# Mutations in a nanobody designed against ribonuclease VapC

Target, bacterial ribonuclease VapC: MKILDSDHCIAILRGRLDLQMQVGATEDLAVTSVSVAELMHGANRSQRPADNLARLDVLLAALVILPFDEATARRFGVLKAALEKSGSPLHDMDLQIASIALENNAPLVTHNRRHFSRIENLTREDWLAE

Starting nanobody, numbered sequentially along the chain: EVQLVESGGGVVQPGGSLRLSCAASGFTISNYIMYWYRQAAGIERELIASIPSSGLALYVDSVKGRFTISRDNSENTMYLQMNSLRAEDTGLYYCAAHNAASENFWEGLDYWGQGTLVTVSS

In silico complex, binder last:
């Protein structure tokens, strides 16, 4: 299982990613409920929300949606406190996503190296060209 | 002048097949994400399938396994192969296009066709 961030979800919708080249035939792709919230906000803010929601829904139907639940919330608290002690705080949404990825022992697919590089033990992949 | 023109609609019995075409003029579809929408009477139109310039075609669950979207960039044309048609597939079918290079993904669709009518009746 690999977890896509919102930018990778949009890249798939744009046709900028070939999923057959990135994953094996049996590997599940996932998205966090936190990233779904970000995507839903973008679609609902747009000039044509019904069209954009329909496009998003087609992609989300093909993904496993991973919740921010009690286990991930407990991990979030531990991670946030540790990063504050080390002087390397992150925004709560990024920490929620990272906590879900860590709890599921799954790589996070993200182009945002700066935000996630300070989280130890988080496996990261980047499928977008710089 | 930019146009998308659908064709291939008609009357067919349940379980039958149709192939719809969407011919583009005034622009080249090669850089566009292409879409099929349908609209039943009295209902808002719905997205049923999409195909980017490269990569995977996507379908809503109600048509997955029955409909196939395809494109031929050299003919500047998109297709929808519709198999195992049901009465609920009756409606006006539109093609639409969005520039894949657009900076704002949430902008909406750039071009729309006029639609072709599909009627599935016994």
């Amino acid at each position: 299982m690999k977890i896509l961030d919102s930018d990778h979800c949009i890249a798939i919708l744009r046709g900028r990613l070939d999923l057959q080249m990135q994953v094996g035939a049996t590997e599940d792709l996932a998205v966090t409920s936190v990233s779904v919230a970000e995507l839903m906000h973008g679609a609902n803010r747009s000039q044509r929300p019904a069209d954009n929601l329909a496009r998003l829904d087609v992609l989300l139907a093909a993904l496993v949606i991973l919740p921010f639940d009690e286990a991930t919330a407990r991990r979030f608290g531990v991670l946030k406190a540790a990063l504050e002690k080390s002087g390397s705080p992150l925004h709560d949404m990024d920490l929620q996503i990272a906590s879900i990825a860590l709890e599921n022992n799954a790589p996070l697919v993200t182009h945002n190296r700066r935000h996630f590089s300070r989280i130890e033990n988080l496996t990261r992949e980047d499928w977008l060209a710089e | 002048e930019v146009q998308l023109v659908e064709s291939g609609g008609g009357v067919v019995q349940p379980g039958g097949s149709l192939r719809l075409s969407c011919a583009a003029s005034g622009f080249t579809i090669s850089n566009y994400i292409m879409y099929w929408y349908r609209q039943a009477a009295g209902i808002e139109r719905e997205l049923i399938a999409s195909i980017p310039s490269s990569g995977l075609a996507l379908y809503v669950d109600s048509v997955k396994g029955r409909f196939t979207i395809s494109r031929d960039n050299s003919e500047n044309t998109m297709y929808l192969q519709m198999n195992s048609l049901r009465a609920e597939d009756t409606g006006l079918y539109y093609c639409a296009a969005h520039n894949a290079a657009s900076e704002n993904f949430w902008e909406g669709l750039d071009y729309w066709g006029q639609g072709t009518l599909v009627t599935v009746s016994s």

Every structure and binding outcome here comes from computation rather than experiment.

## Design 1: S54Y+A100W+W106L

When it comes to S54Y+A100W+W106L, predicted binding gets worse. The mutations enlarge one side chain in CDR2 and one in CDR3 while removing a CDR3 aromatic. Neither this variant nor the start docks reliably, so contacts cannot explain the difference. The start remains the incumbent.

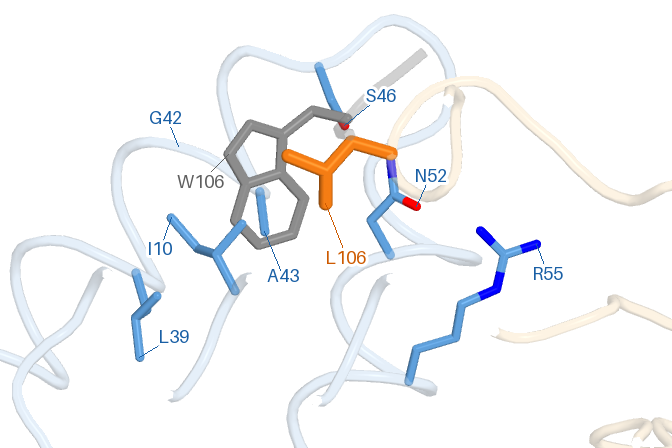
W106L near target L39, A43 and N52, with the old side chain gray, the new one orange and target residues blue. Throughout, dashed lines are the polar contacts of just the one model drawn; the text goes by what most predictions agree on, which may be fewer bonds.

## Design 2: S54N

In short, the prediction for S54N is better binding. The nanobody gains a defined pose, in which N54 in CDR2 lies against target G15 and hydrogen-bonds to its backbone. The amide plausibly reaches this loop better than the shorter serine. This design becomes the incumbent.

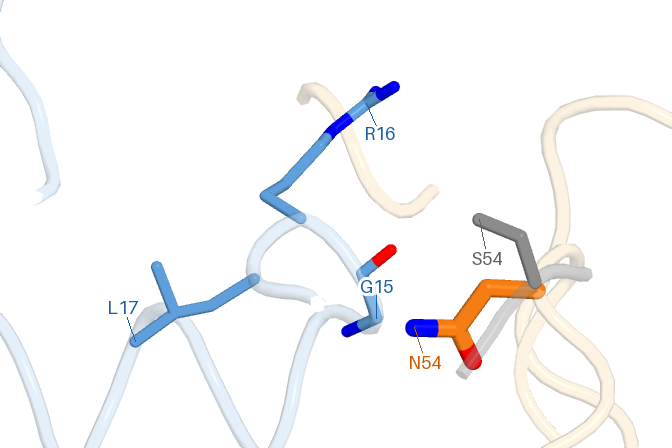
S54N beside target G15, R16 and L17.

## Design 3: I33W+Y59V+L109K

Built from the incumbent, I33W+Y59V+L109K is predicted to be a far weaker binder. In the incumbent, I33 in CDR1 rests against target R14, while Y59 and L109 only graze target V58 and R55, respectively. The variant has no reliable placement, and the three effects cannot be separated.

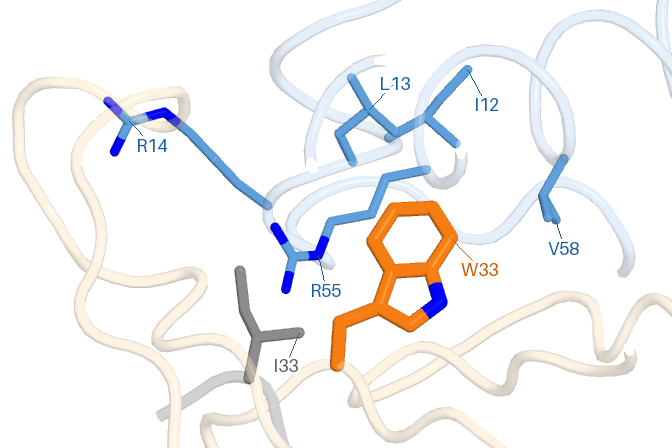
I33W with target L13, R14 and R55.

## Design 4: P52E+Y59I+A100R

P52E+Y59I+A100R is computed to be strongly unfavorable. Before mutation, P52 in CDR2 sits against target G15, Y59 makes little contact, and A100 in CDR3 forms a backbone hydrogen bond with target R14. The pose becomes uncertain, perhaps because long, charged side chains crowd this close approach.

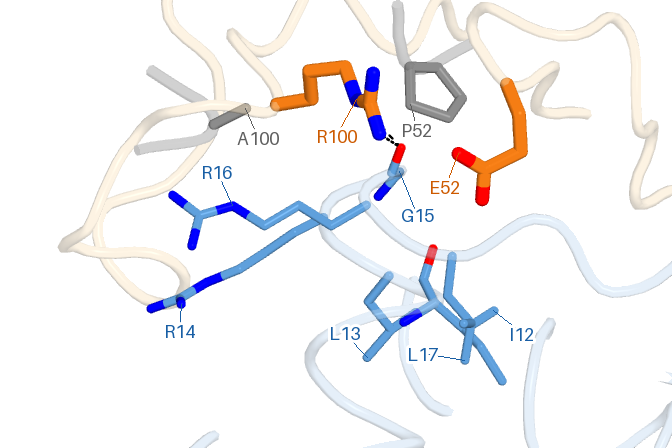
A100R and P52E near target R14, G15 and R16.

## Design 5: N54Q+L58Y

The N54Q+L58Y variant is expected to bind much less tightly than the incumbent. Glutamine lengthens the amide that bonds to target G15, and tyrosine replaces a CDR2 leucine lying against target V58. Either could spoil the fit, but no dependable pose shows which.

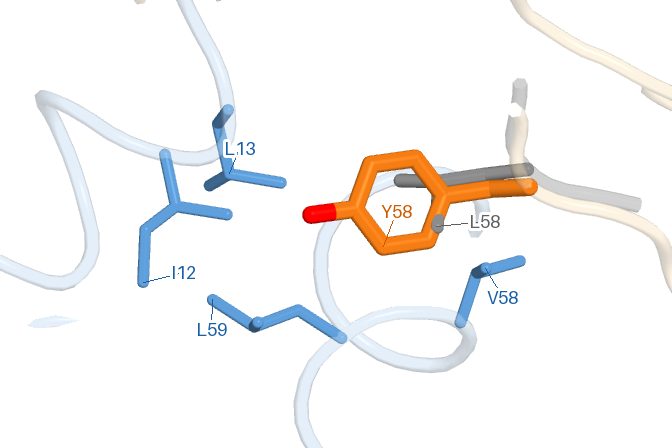
L58Y near target V58 and L59.

## Design 6: F105M

With F105M, predicted binding falls sharply against the incumbent. F105 in CDR3 nestles among target I10, L13, R14 and R55, and this mutation alone leaves the complex undefined. A rigid, flat ring probably fits these aliphatic and arginine side chains better than flexible methionine does.

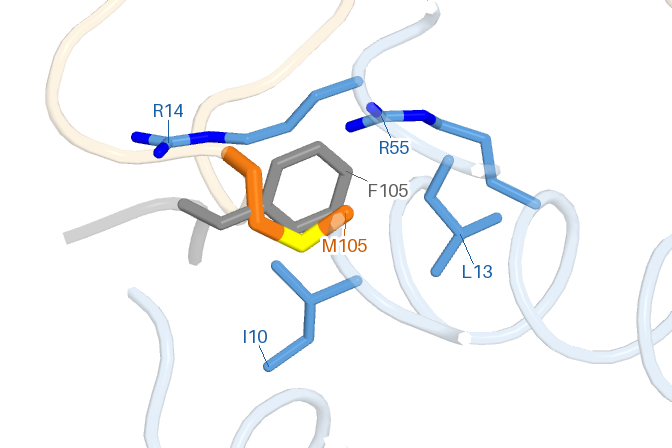
F105M among target I10, L13, R14 and R55.

## Design 7: I33W+E103R

As for I33W+E103R, modelled binding gets much worse. Both original residues meet target R14, I33 directly and E103 in CDR3 only marginally. The variant cannot be placed with confidence, and added bulk or positive charge beside that arginine may be responsible.

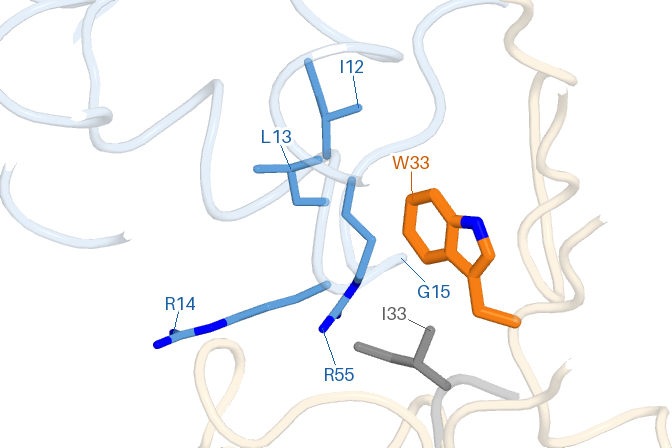
I33W near target R14, G15 and R55.

## Design 8: I33R

The verdict on I33R is much worse predicted binding. A compact hydrophobic contact with target R14 gives way to an unsettled pose. The new arginine may be too long for the space, and it may also be repelled by the target's positive charge.

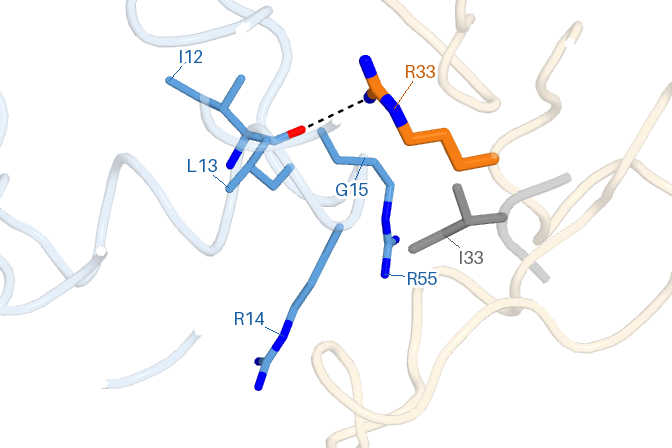
I33R with target L13, R14 and R55.

## Design 9: F105E

Derived from the incumbent, F105E is the far weaker binder in prediction. The ring that contacts target I10, L13, R14 and R55 is gone, and no clear binding mode remains. Because methionine also fails, the site appears to need aromatic shape, which a charge complementary to the arginines does not replace.

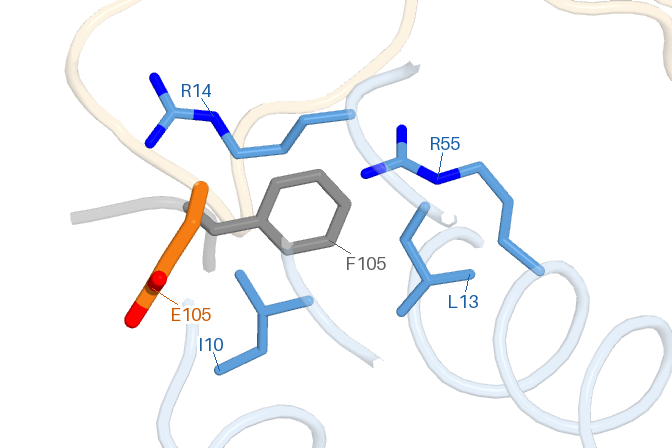
F105E amid target I10, L13, R14 and R55.

## Design 10: I33L+N54R+W106P

I33L+N54R+W106P is predicted to be highly unfavorable. The incumbent's W106 in CDR3 contacts target I10, L39, G42, A43, N52 and L56, with a backbone hydrogen bond to N52. Proline offers neither that broad surface nor a backbone NH. The residues facing target R14 and G15 change too, so the loss of a reliable pose has no single clear cause.

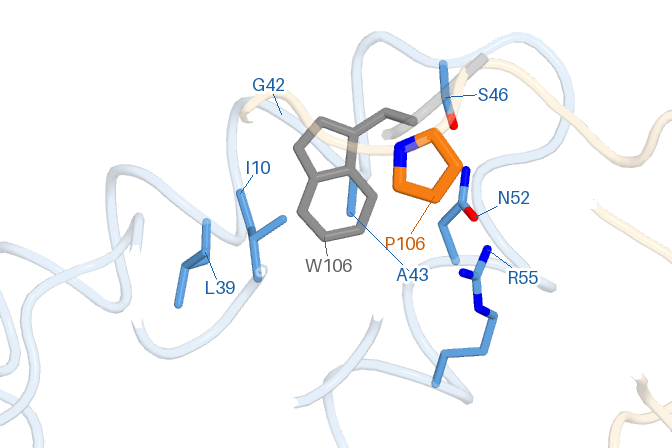
W106P, overlaid on the earlier design's pose, near target L39, A43 and N52.

## Design 11: H98E+A100W

The modelled complex with H98E+A100W is much less tight than the incumbent's. H98 in CDR3 originally just brushes target R55, and A100 makes its backbone bond with target R14. Tryptophan may be too large at position 100, but the variant's placement is too uncertain to tell.

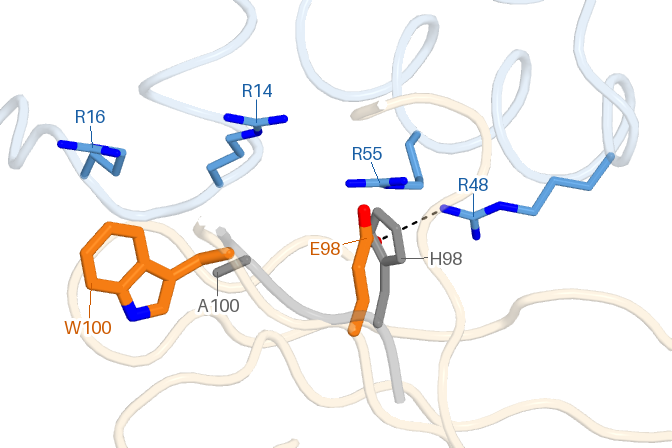
A100W and H98E with target R14, R16, R48 and R55.

## Design 12: L56N+H98W+S102A

With L56N+H98W+S102A, predicted binding rises sharply over the incumbent. In CDR2, a leucine with no consistent partner becomes N56, which hydrogen-bonds to target D18. W98 spreads across target D51, N52 and R55, where histidine only skims R55. A102 keeps the backbone bond with target R14, suggesting that the serine hydroxyl is dispensable.

The unchanged binder E107 also gains contact with target S46 and Q47, including a hydrogen bond to the Q47 backbone. The broader interface probably explains the gain, though no mutation is isolated. All three carry forward.

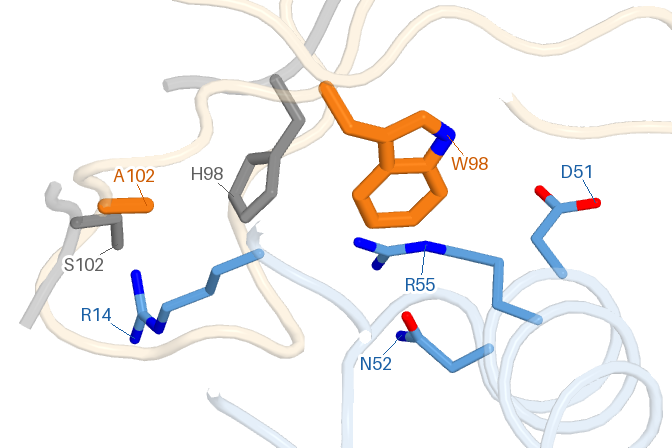
H98W and S102A with target R14, D51, N52 and R55.

## Design 13: A101D+W106Y

When it comes to A101D+W106Y, predicted binding gets better. A101 in CDR3 hardly reaches target R14 and R16, whereas D101 forms a salt bridge with R16. Y106 gives up tryptophan's contact with target I10 but retains G42, A43 and N52, adds S46 and L56, and hydrogen-bonds to the L39 backbone, presumably through its hydroxyl. Either new polar interaction could contribute, and both mutations enter the incumbent.

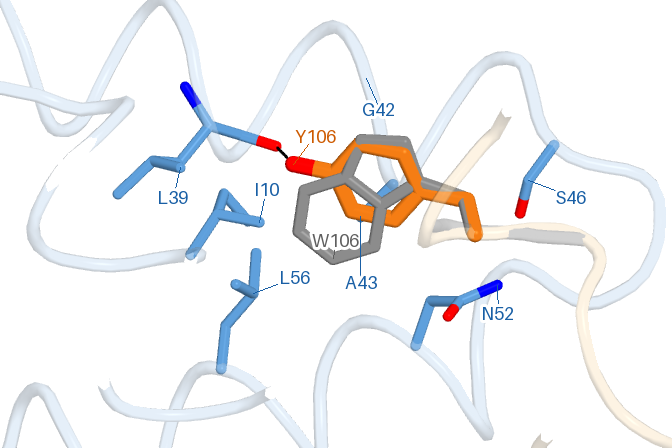
W106Y among target L39, G42, A43, S46 and N52.

## Design 14: D101E+F105Y+Y106T

In brief, D101E+F105Y+Y106T is expected to bind far worse. It lengthens the acid paired with target R16, adds a hydroxyl to the ring beside target I10 and L13, and removes the ring that reaches target L39. No trustworthy pose results, so the cost of each is unknown.

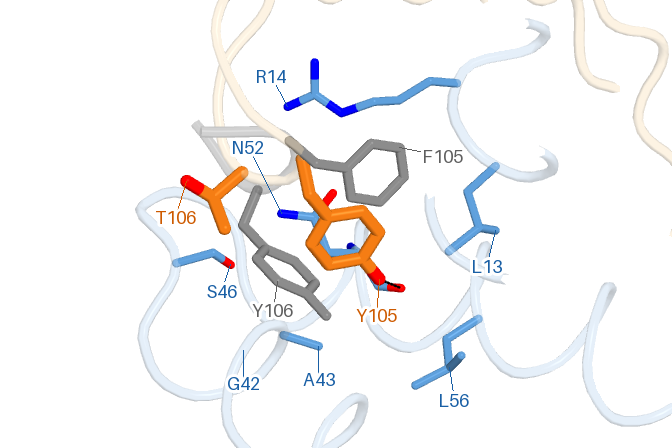
Y106T and F105Y near target L13, R14, A43 and N52.

## Design 15: Y106M

Made from the incumbent, Y106M is predicted to be much the weaker binder. Methionine still touches target A43, N52 and L56 and keeps the backbone bond with N52, but it loses G42, S46 and the hydrogen bond to L39. Elsewhere, binder L58 leaves target L59, W98 leaves target D51, and F105 loses its backbone bond with target R55. Tyrosine therefore seems to steady the wider interface.

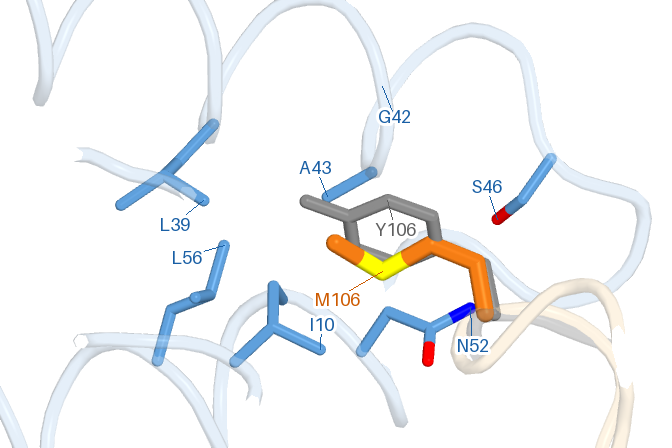
Y106M with target L39, A43, N52 and L56.

## Design 16: P52V+Y106I

P52V+Y106I is strongly unfavorable in the calculation. Valine replaces the proline against target G15, and isoleucine cannot supply tyrosine's hydrogen bond to target L39. The binding mode becomes unclear, which could reflect a looser CDR2, the missing ring, or both.

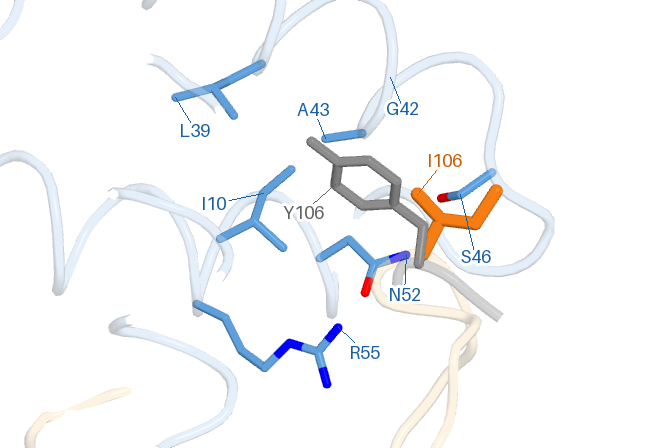
Y106I near target L39, G42, A43 and N52.

## Design 17: W98Y+Y106I+E107R

The W98Y+Y106I+E107R variant is expected to bind far less tightly than the incumbent. It shrinks the ring over target D51, N52 and R55, again removes Y106, and reverses the charge beside target S46 and Q47. Repulsion from nearby target R48 is possible, but there is no reliable structure to support it.

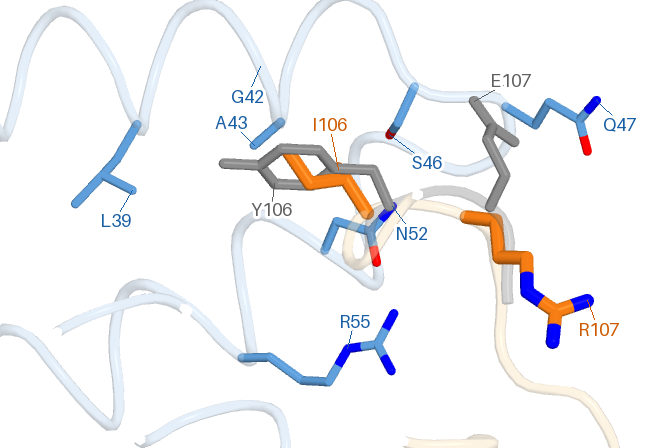
Y106I and E107R with target A43, S46, Q47 and N52.

## Design 18: P52D+D101T+Y106E

With P52D+D101T+Y106E, computed binding drops far below the incumbent's. The pose shifts: binder position 52 trades target G15 for a salt bridge with R55, E106 swaps tyrosine's contacts for a bridge with target R45, and T101 loses the bridge to target R16. F105 picks up target G42 and A43.

In the binder framework, R45 loses its salt bridge with target D51, and L47 leaves target A54 and R55. The new charge pairs apparently do not compensate for the original fit.

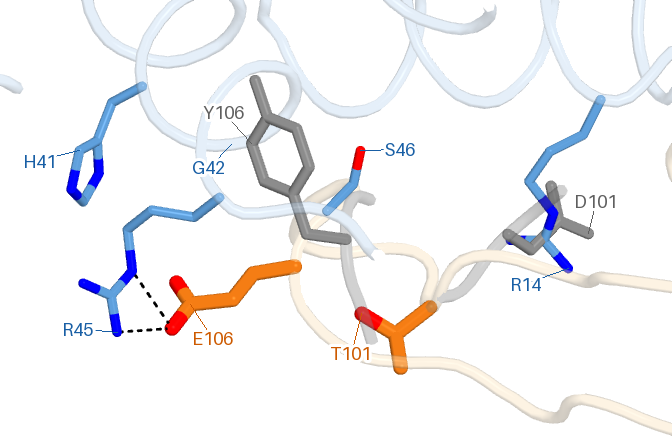
Y106E and D101T, with the old binder overlaid on the new pose, near target R14, G42 and R45.

## What the predictions favor

The best is design 13, which carries S54N+L56N+H98W+A101D+S102A+W106Y and is predicted to bind far better than the start.

Final sequence: EVQLVESGGGVVQPGGSLRLSCAASGFTISNYIMYWYRQAAGIERELIASIPSNGNALYVDSVKGRFTISRDNSENTMYLQMNSLRAEDTGLYYCAAWNADAENFYEGLDYWGQGTLVTVSS

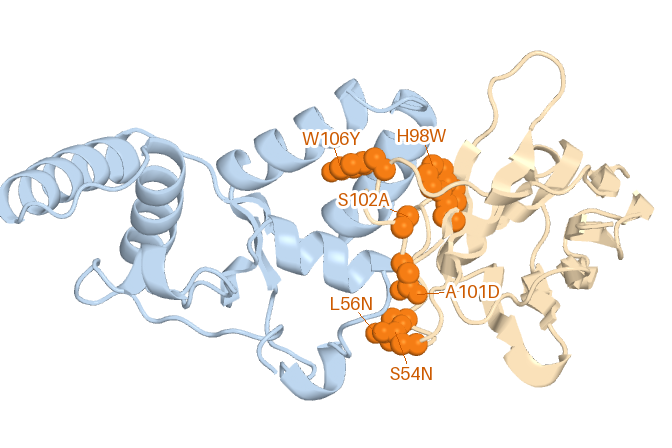
The whole final complex, with the target pale blue, the binder pale orange and side chains that differ from the start as orange spheres.

The predictions favor an aromatic CDR3 against the target helices. Single mutations support phenylalanine at 105, among target I10, L13, R14 and R55, and tyrosine at 106, whose ring covers target G42 and A43 while bonding to the L39 backbone. Tryptophan at 98 extends this surface, although it is tested only in combination.

Short polar side chains suit the target loop from G15 to D18. In the final model, binder N54 bonds to the target backbone at G15 and L17, N56 also bonds to that of L17, and D101 pairs with target R16. Of these three, only N54 is supported by a single mutation. Alanines at 100 and 102 make backbone bonds with target R14.

Around this core, the favored design keeps compact nonpolar residues at binder I33, L47, P52 and L58. It also retains polar links from Y35 to target R55, framework R45 to target D51, and E107 to target Q47.

The predictions disfavor losing the ring at 105 or 106 and placing arginine at 33. Less certainly, since these occur only in combinations, they also disfavor tryptophan at 33, bulky residues at 100 and replacement of P52.